# Nanobody variants against a Bacteroidaceae DUF4783 protein

A phenylalanine on a β-strand, amid largely polar and charged residues, marked the binding site on the target, a DUF4783 domain-containing protein from Bacteroidaceae. All structures and outcomes described here were computed, and none was measured.

Target sequence: MKKQVLFWLFCLWTGVAALMAQEIPAEVLTAFQKGSSKGLTRYMGDKVELVILSKTTHADKEMASDILTDFFAKNKVSRFDVRHQGKRNESGFLVGTMQTGRGTYRVNCFLRKVNSNYIIHQIRIDKTNE

Starting nanobody: EVQLVESGGGLVQPGGSLRLSCAASGFTFYTYNMSWVRQAPGKGLEWVATILSFGSFTDYVDSVKGRFTISRDNAKKSLYLQMNSLRAEDTAVYYCARVLGFFDDFDYRGQGTLVTVSS

This is the structural model for those sequences.
């Protein structure tokens, strides 16, 4: 019950922490659901790749905020469904379907884990043509 | 039609170098992340490296880190893999792949180019 109990509790804690370290922060999913530029830019570093409707921009945080704010203003989000998500090494990805007043879009979001925090490196938004 | 054509493979001695190329056509190359994957004799596919559409981020399987460098030239619609300090275990068919989701989740690959590392 002495040191071995503490060891098992420590192993449980580290195991639980590892399980709770999800690939995609729930706040990122919520930001897409609400069409929140602020919710997304909170998870960006100095630069991010935005590929929006075939327009590719390597943006700083302020430019990314402007681009995303404009997109969400023109495309009010009514629903966002996560289709796939996953992790490899320190990288994570999300693929979702975004329904808006102007149509349905496919969203790809690529993130990298840095010191237990996820940083968005790329957001891709494509019209599904349906 | 999406086409990916790999080249640059060959026979090289251990410690040697090769540069693989991939010519892409039939899609808007600069909007896609791209990967190299490889298949050693009698083995399944192994993800090797990925590069984002701007080249702003790259990642590698641990066994090749520090030896291989992925790069791209969006104007030439080309993907590259510089392979240095080659080892026998790098012997494989190397494929250029257009990424859909995660690094090993791709919808198209080329015919491959054979790299043989042998004394």
């Amino acid at each position: 019950m002495k040191k071995q109990v503490l060891f098992w509790l420590f192993c449980l804690w580290t195991g639980v922490a590892a399980l709770m370290a999800q690939e995609i922060p729930a706040e990122v999913l919520t930001a897409f659901q609400k069409g929140s530029s602020k919710g997304l830019t909170r998870y960006m570093g100095d630069k991010v790749e935005l590929v929006i409707l075939s327009k590719t921009t390597h943006a700083d945080k302020e430019m990314a905020s402007d681009i995303l704010t404009d997109f969400f203003a023109k495309n009010k989000v009514s629903r966002f469904d996560v289709r796939h998500q996953g992790k490899r090494n320190e990288s994570g990805f999300l693929v979702g379907t975004m329904q808006t007043g102007r149509g349905t879009y496919r969203v790809n979001c690529f993130l990298r884990k840095v010191n237990s925090n996820y940083i968005i490196h790329q957001i891709r938004i494509d019209k599904t043509n349906e | 039609e999406v086409q990916l054509v790999e080249s640059g493979g060959g026979l090289v001695q251990p410690g040697g170098s090769l540069r693989l190329s991939c010519a892409a056509s039939g899609f808007t190359f600069y909007t896609y992340n791209m990967s190299w994957v490889r298949q050693a004799p009698g083995k399944g596919l192994e993800w090797v490296a990925t590069i984002l559409s701007f080249g702003s981020f790259t990642d590698y399987v641990d066994s090749v880190k520090g030896r291989f460098t992925i790069s791209r030239d969006n104007a030439k619609k080309s993907l590259y893999l510089q392979m240095n300090s080659l080892r026998a275990e790098d012997t494989a068919v190397y494929y250029c792949a257009r990424v859909l989701g995660f690094f090993d989740d791709f919808d198209y690959r080329g015919q491959g180019t054979l790299v043989t590392v042998s004394s």

Numbering is sequential along each chain and follows no antibody scheme. The phenylalanine, target F110, was initially covered by binder L52 and F57 from CDR2 and F103 from CDR3. Binder S53, F54 and S56 hydrogen-bonded to target E49, while CDR1 reached target V51, T56, Q122 and R124.

Candidate 1. With F102G in the binder's CDR3, predicted affinity was higher than for the starting design. The phenylalanine had rested against target K87, R88, S91 and F93, whereas glycine only grazed F93. Binder D105 gained a salt bridge to target R106, although some packing on target V51 and E49 was lost. Glycine may have let the loop settle more comfortably. This became the current lead.

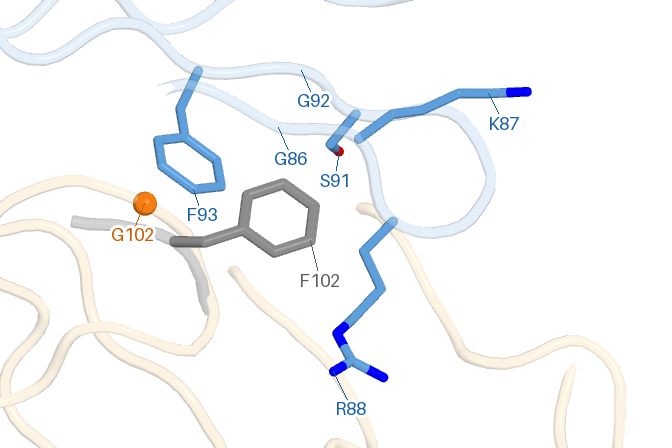
F102G beside target K87, R88, S91 and F93, with the old side chain gray, the new one orange and target residues blue. These views use one predicted model apiece and draw its polar contacts as dashes; the text counts only contacts that most of the models share.

Candidate 2. F57D/D104W was disfavored by the calculation. Binder position 57 traded packing on target F110 and R112 for a hydrogen bond and packing with H121, and CDR2 lost hydrogen bonds to target E49. The new tryptophan lay against target R88 and F93, apparently without making up the difference.

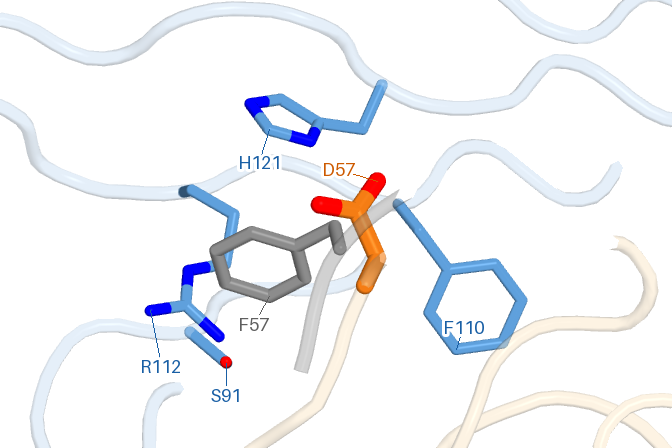
F57D with target F110, R112 and H121.

Candidate 3. G102F/D104G was expected to reduce affinity. The restored phenylalanine now leaned on target F110, away from its original partners. Position 104 gave up its light contact with target F93, and binder F54 slipped off target T57. Neither change could be blamed alone.

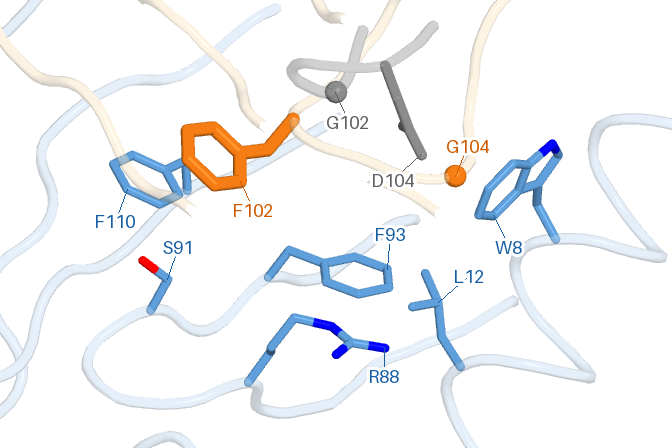
G102F/D104G with target R88, S91, F93 and F110.

Candidate 4. For F54T/G102A, predicted affinity was lower. No reliable binding pose emerged, so the new contacts were unknown. In the current lead, binder F54 spanned target E49, T56, T57 and H58. Threonine was plausibly too small to cover that patch, though the alanine may also have contributed.

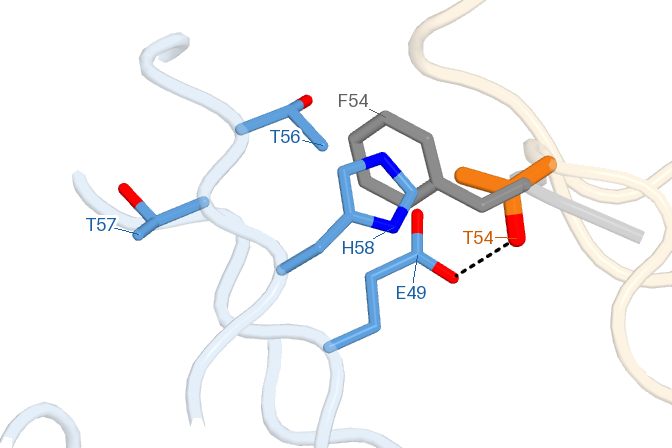
F54T with target E49, T56, T57 and H58.

Candidate 5. The calculation disfavored S53Y/D59S, both in CDR2. Tyrosine packed against target E49, V51 and T56 but gave up serine's side-chain hydrogen bonds to E49 and Q122. Position 59 kept its bond to target S91 while losing N89, and the backbone bond between binder L100 and target N108 disappeared. These polar losses may have outweighed the added packing.

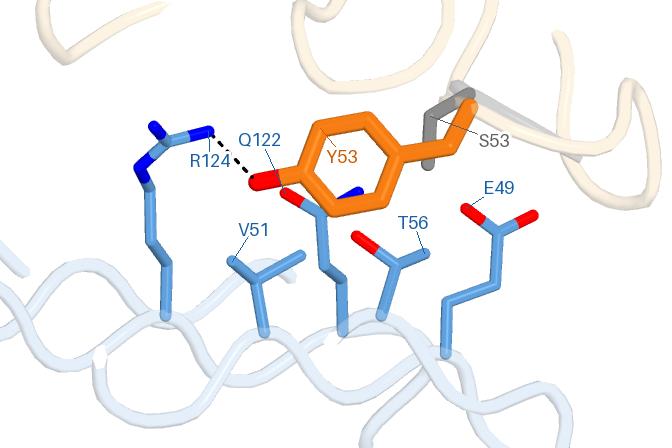
S53Y with target E49, V51, T56 and Q122.

Candidate 6. N33R/L52D gave a much lower predicted affinity, and the nanobody could not be placed with confidence. Binder N33 had hydrogen-bonded to target Q122, and L52 had sat against target F110. A long cation in place of a short polar group and a carboxylate facing an aromatic ring were both plausible causes.

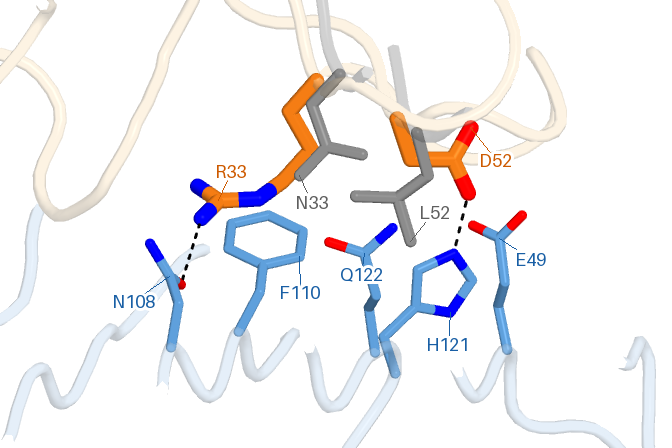
N33R/L52D with target F110, H121 and Q122.

Candidate 7. N33S in CDR1 left predicted affinity about the same. Serine preserved the hydrogen bond to target Q122, suggesting that either small, neutral polar residue could serve here. The change was not kept.

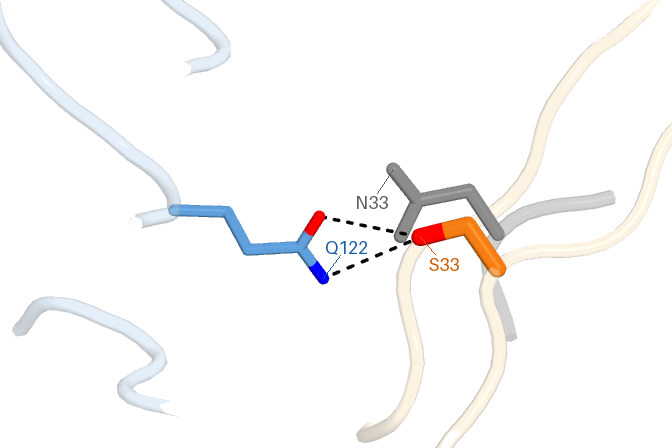
N33S with target Q122.

Candidate 8. The calculation was essentially indifferent to L100K in CDR3, and the current lead stood. Lysine still lay along target R106, but brought a like charge close to it and lost the backbone bond to target N108. The contacts did not explain why this cost so little.

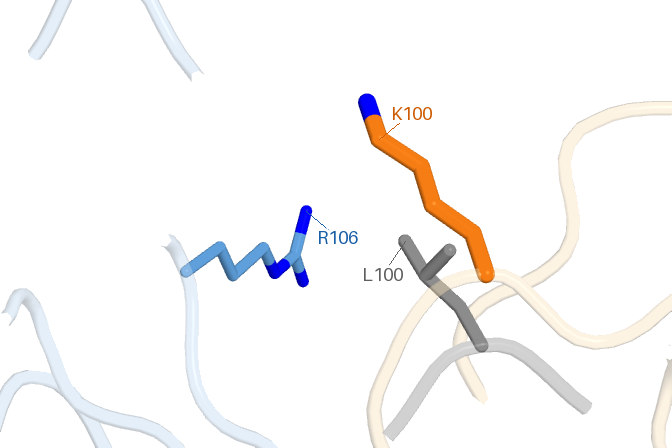
L100K with target R106.

Candidate 9. N33D was expected to reduce affinity. The pose was too uncertain to show whether the bond to target Q122 survived. Because aspartate is nearly the size of asparagine and serine had been tolerated, the likelier problem was the charge or the loss of a hydrogen-bond donor.

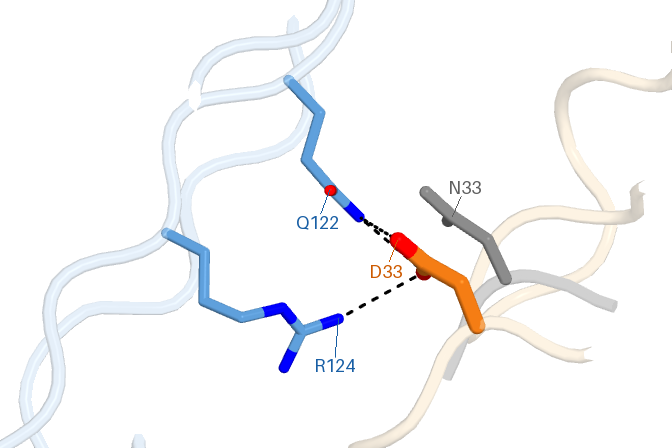
N33D with target Q122 and R124.

Candidate 10. N33L/D59R was strongly disfavored, and no dependable pose was found. Leucine could not supply a side-chain hydrogen bond to target Q122, while arginine lengthened and reversed the charge of a residue that had bonded to target N89 and S91. Either change, or both, could have been responsible.

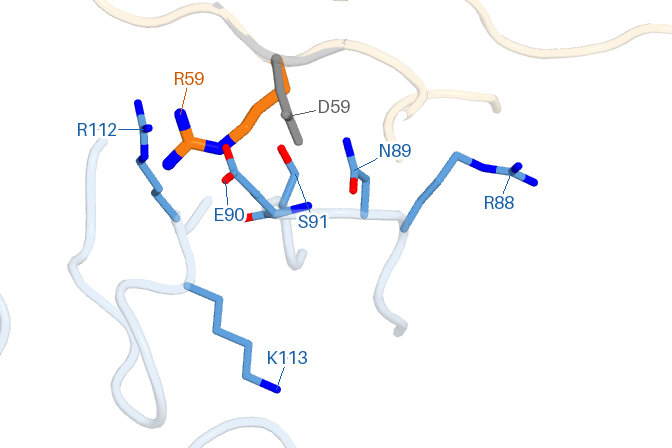
D59R, laid onto the earlier design's pose, with target R88, N89, S91 and R112.

Candidate 11. Predicted affinity hardly moved with F54L/G102F. Leucine kept the backbone bond to target E49 and the packing on E49, T56 and H58, but missed T57. Binder F102 met target F93, binder T31 reached target S54, and binder S56 engaged E49 more fully. Gains and losses may have cancelled, and neither change was carried forward.

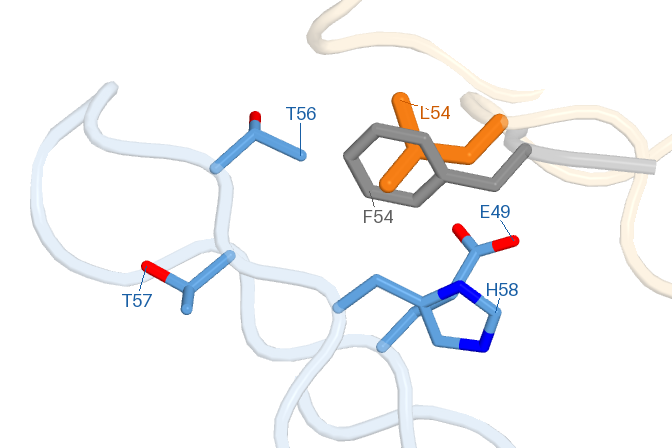
F54L with target E49, T56, T57 and H58.

Candidate 12. Y30L/L100Y was expected to enhance affinity and became the current lead. Leucine maintained the CDR1 contact with target T56. Tyrosine packed along target R106, and the backbone bond at position 100 moved from target N108 to R106. An aromatic ring suits arginine's flat, charged end, but neither change was tested alone. Binder S56 also gained contact with target E49, while binder S53 lost its side-chain bond to E49 and D105 its salt bridge.

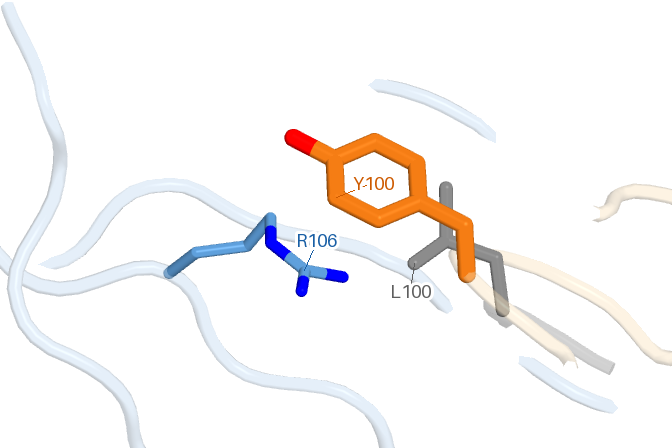
L100Y with target R106.

Candidate 13. With L30I/S53Y, predicted affinity was far lower. Isoleucine did not hold the contact with target T56. Tyrosine lay against target E49, V51 and Q122 and bonded to R124, and binder Y100 bonded to target D126, yet binder S56 lost its packing and backbone bond with E49. As in candidate 5, the ring may have been too bulky here, although a second change again clouded the comparison.

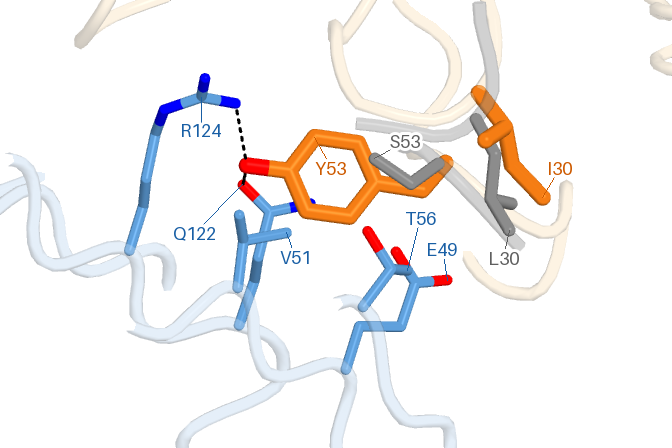
L30I/S53Y with target E49, V51, T56, Q122 and R124.

Candidate 14. The calculation heavily disfavored L30Y/L52H. Position 30 stayed on target T56. Binder L52 had nestled against target F110, H121 and Q122, whereas histidine only brushed S91 and H121. Despite new contacts elsewhere, binder S53 and F54 lost their backbone bonds to target E49, suggesting that the more polar ring unseated CDR2.

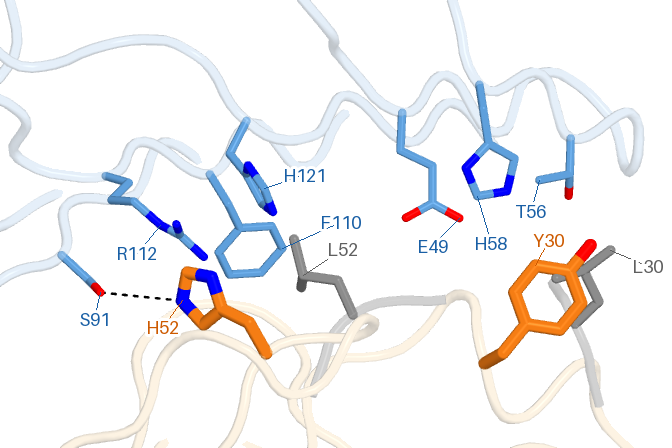
L30Y/L52H with target E49, T56, S91, F110 and H121.

Candidate 15. L52F alone lowered predicted affinity. Phenylalanine reached the same target residues as leucine, F110, H121 and Q122, but binder S56 lost its packing and backbone bond with target E49. Hydrophobicity seemed insufficient here, perhaps because the larger ring displaced the rest of the loop.

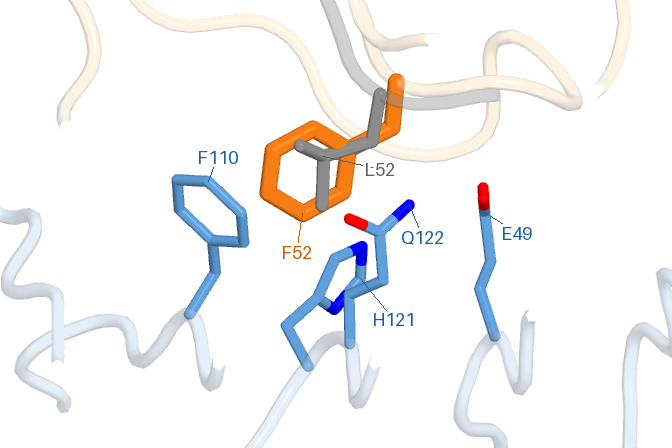
L52F with target E49, F110, H121 and Q122.

Candidate 16. S53R was expected to reduce affinity sharply. Serine had made a backbone bond to target E49, but the arginine variant yielded no trustworthy pose despite the prospect of pairing opposite charges. There may have been too little room for it, or repulsion from target R124.

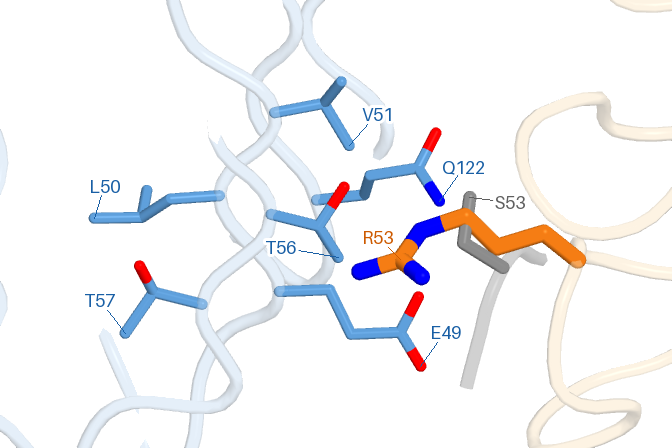
S53R with target E49, V51, T56 and Q122.

Candidate 17. Y32W in CDR1 was neither favored nor disfavored. Both aromatic side chains rested on target R124, and the larger ring brought no apparent benefit. The current lead kept its tyrosine.

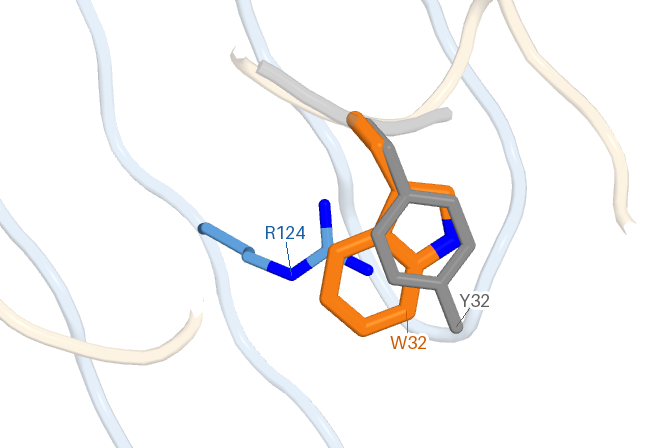
Y32W with target R124.

Candidate 18. T31N/S53L was favored by the calculation and became the current lead. Asparagine kept the backbone bond to target R124 and added a hydrogen bond to target T56. Leucine kept the backbone bond to target E49 and also packed against it. Together these gains seemingly outweighed the loss of binder S56's hydrogen bonds to E49 and of binder L52's contact with target H121.

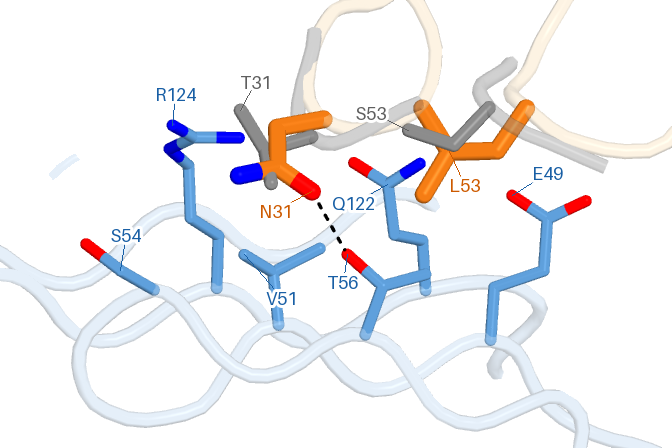
T31N/S53L with target E49, V51, T56 and R124.

Candidate 18 was the best design overall. It carried Y30L/T31N/S53L/L100Y/F102G, its interface was modelled with confidence, and its predicted affinity was far higher than that of the starting nanobody.

Final sequence: EVQLVESGGGLVQPGGSLRLSCAASGFTFLNYNMSWVRQAPGKGLEWVATILLFGSFTDYVDSVKGRFTISRDNAKKSLYLQMNSLRAEDTAVYYCARVYGGFDDFDYRGQGTLVTVSS

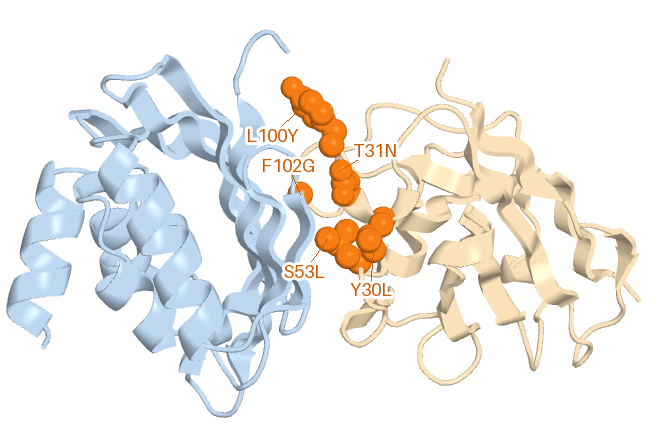
The whole final complex, with the target pale blue, the binder pale orange and side chains that differ from the start as orange spheres.

The predictions favored a binder whose CDR2 held target E49 through backbone hydrogen bonds from positions 53 and 54, supported by well-fitted hydrophobic side chains. Leucine was the best residue tried at binder position 52, against target F110. Position 53 accommodated serine or leucine, and position 54 appeared to need a sizeable hydrophobic group, phenylalanine or possibly leucine, over target T56 and H58. The best design also retained binder F57 on target R112 and H121, and binder D59 bonded to target S91, though neither was varied alone.

In CDR1, the calculation preferred a small, neutral hydrogen-bonding residue at position 33, facing target Q122. In CDR3, it preferred glycine to phenylalanine at 102, beside the unvaried F103 that covered target R88, S91, F93 and F110. Binder L30 and N31 at target T56, and binder Y100 along target R106, were favored, but like L53 only as members of paired changes.

The predictions argued against aspartate at binder position 33, phenylalanine at 52 and arginine at 53. On the less certain evidence of paired changes, they also disfavored arginine or leucine at 33, aspartate or histidine at 52, tyrosine at 53 and threonine at 54.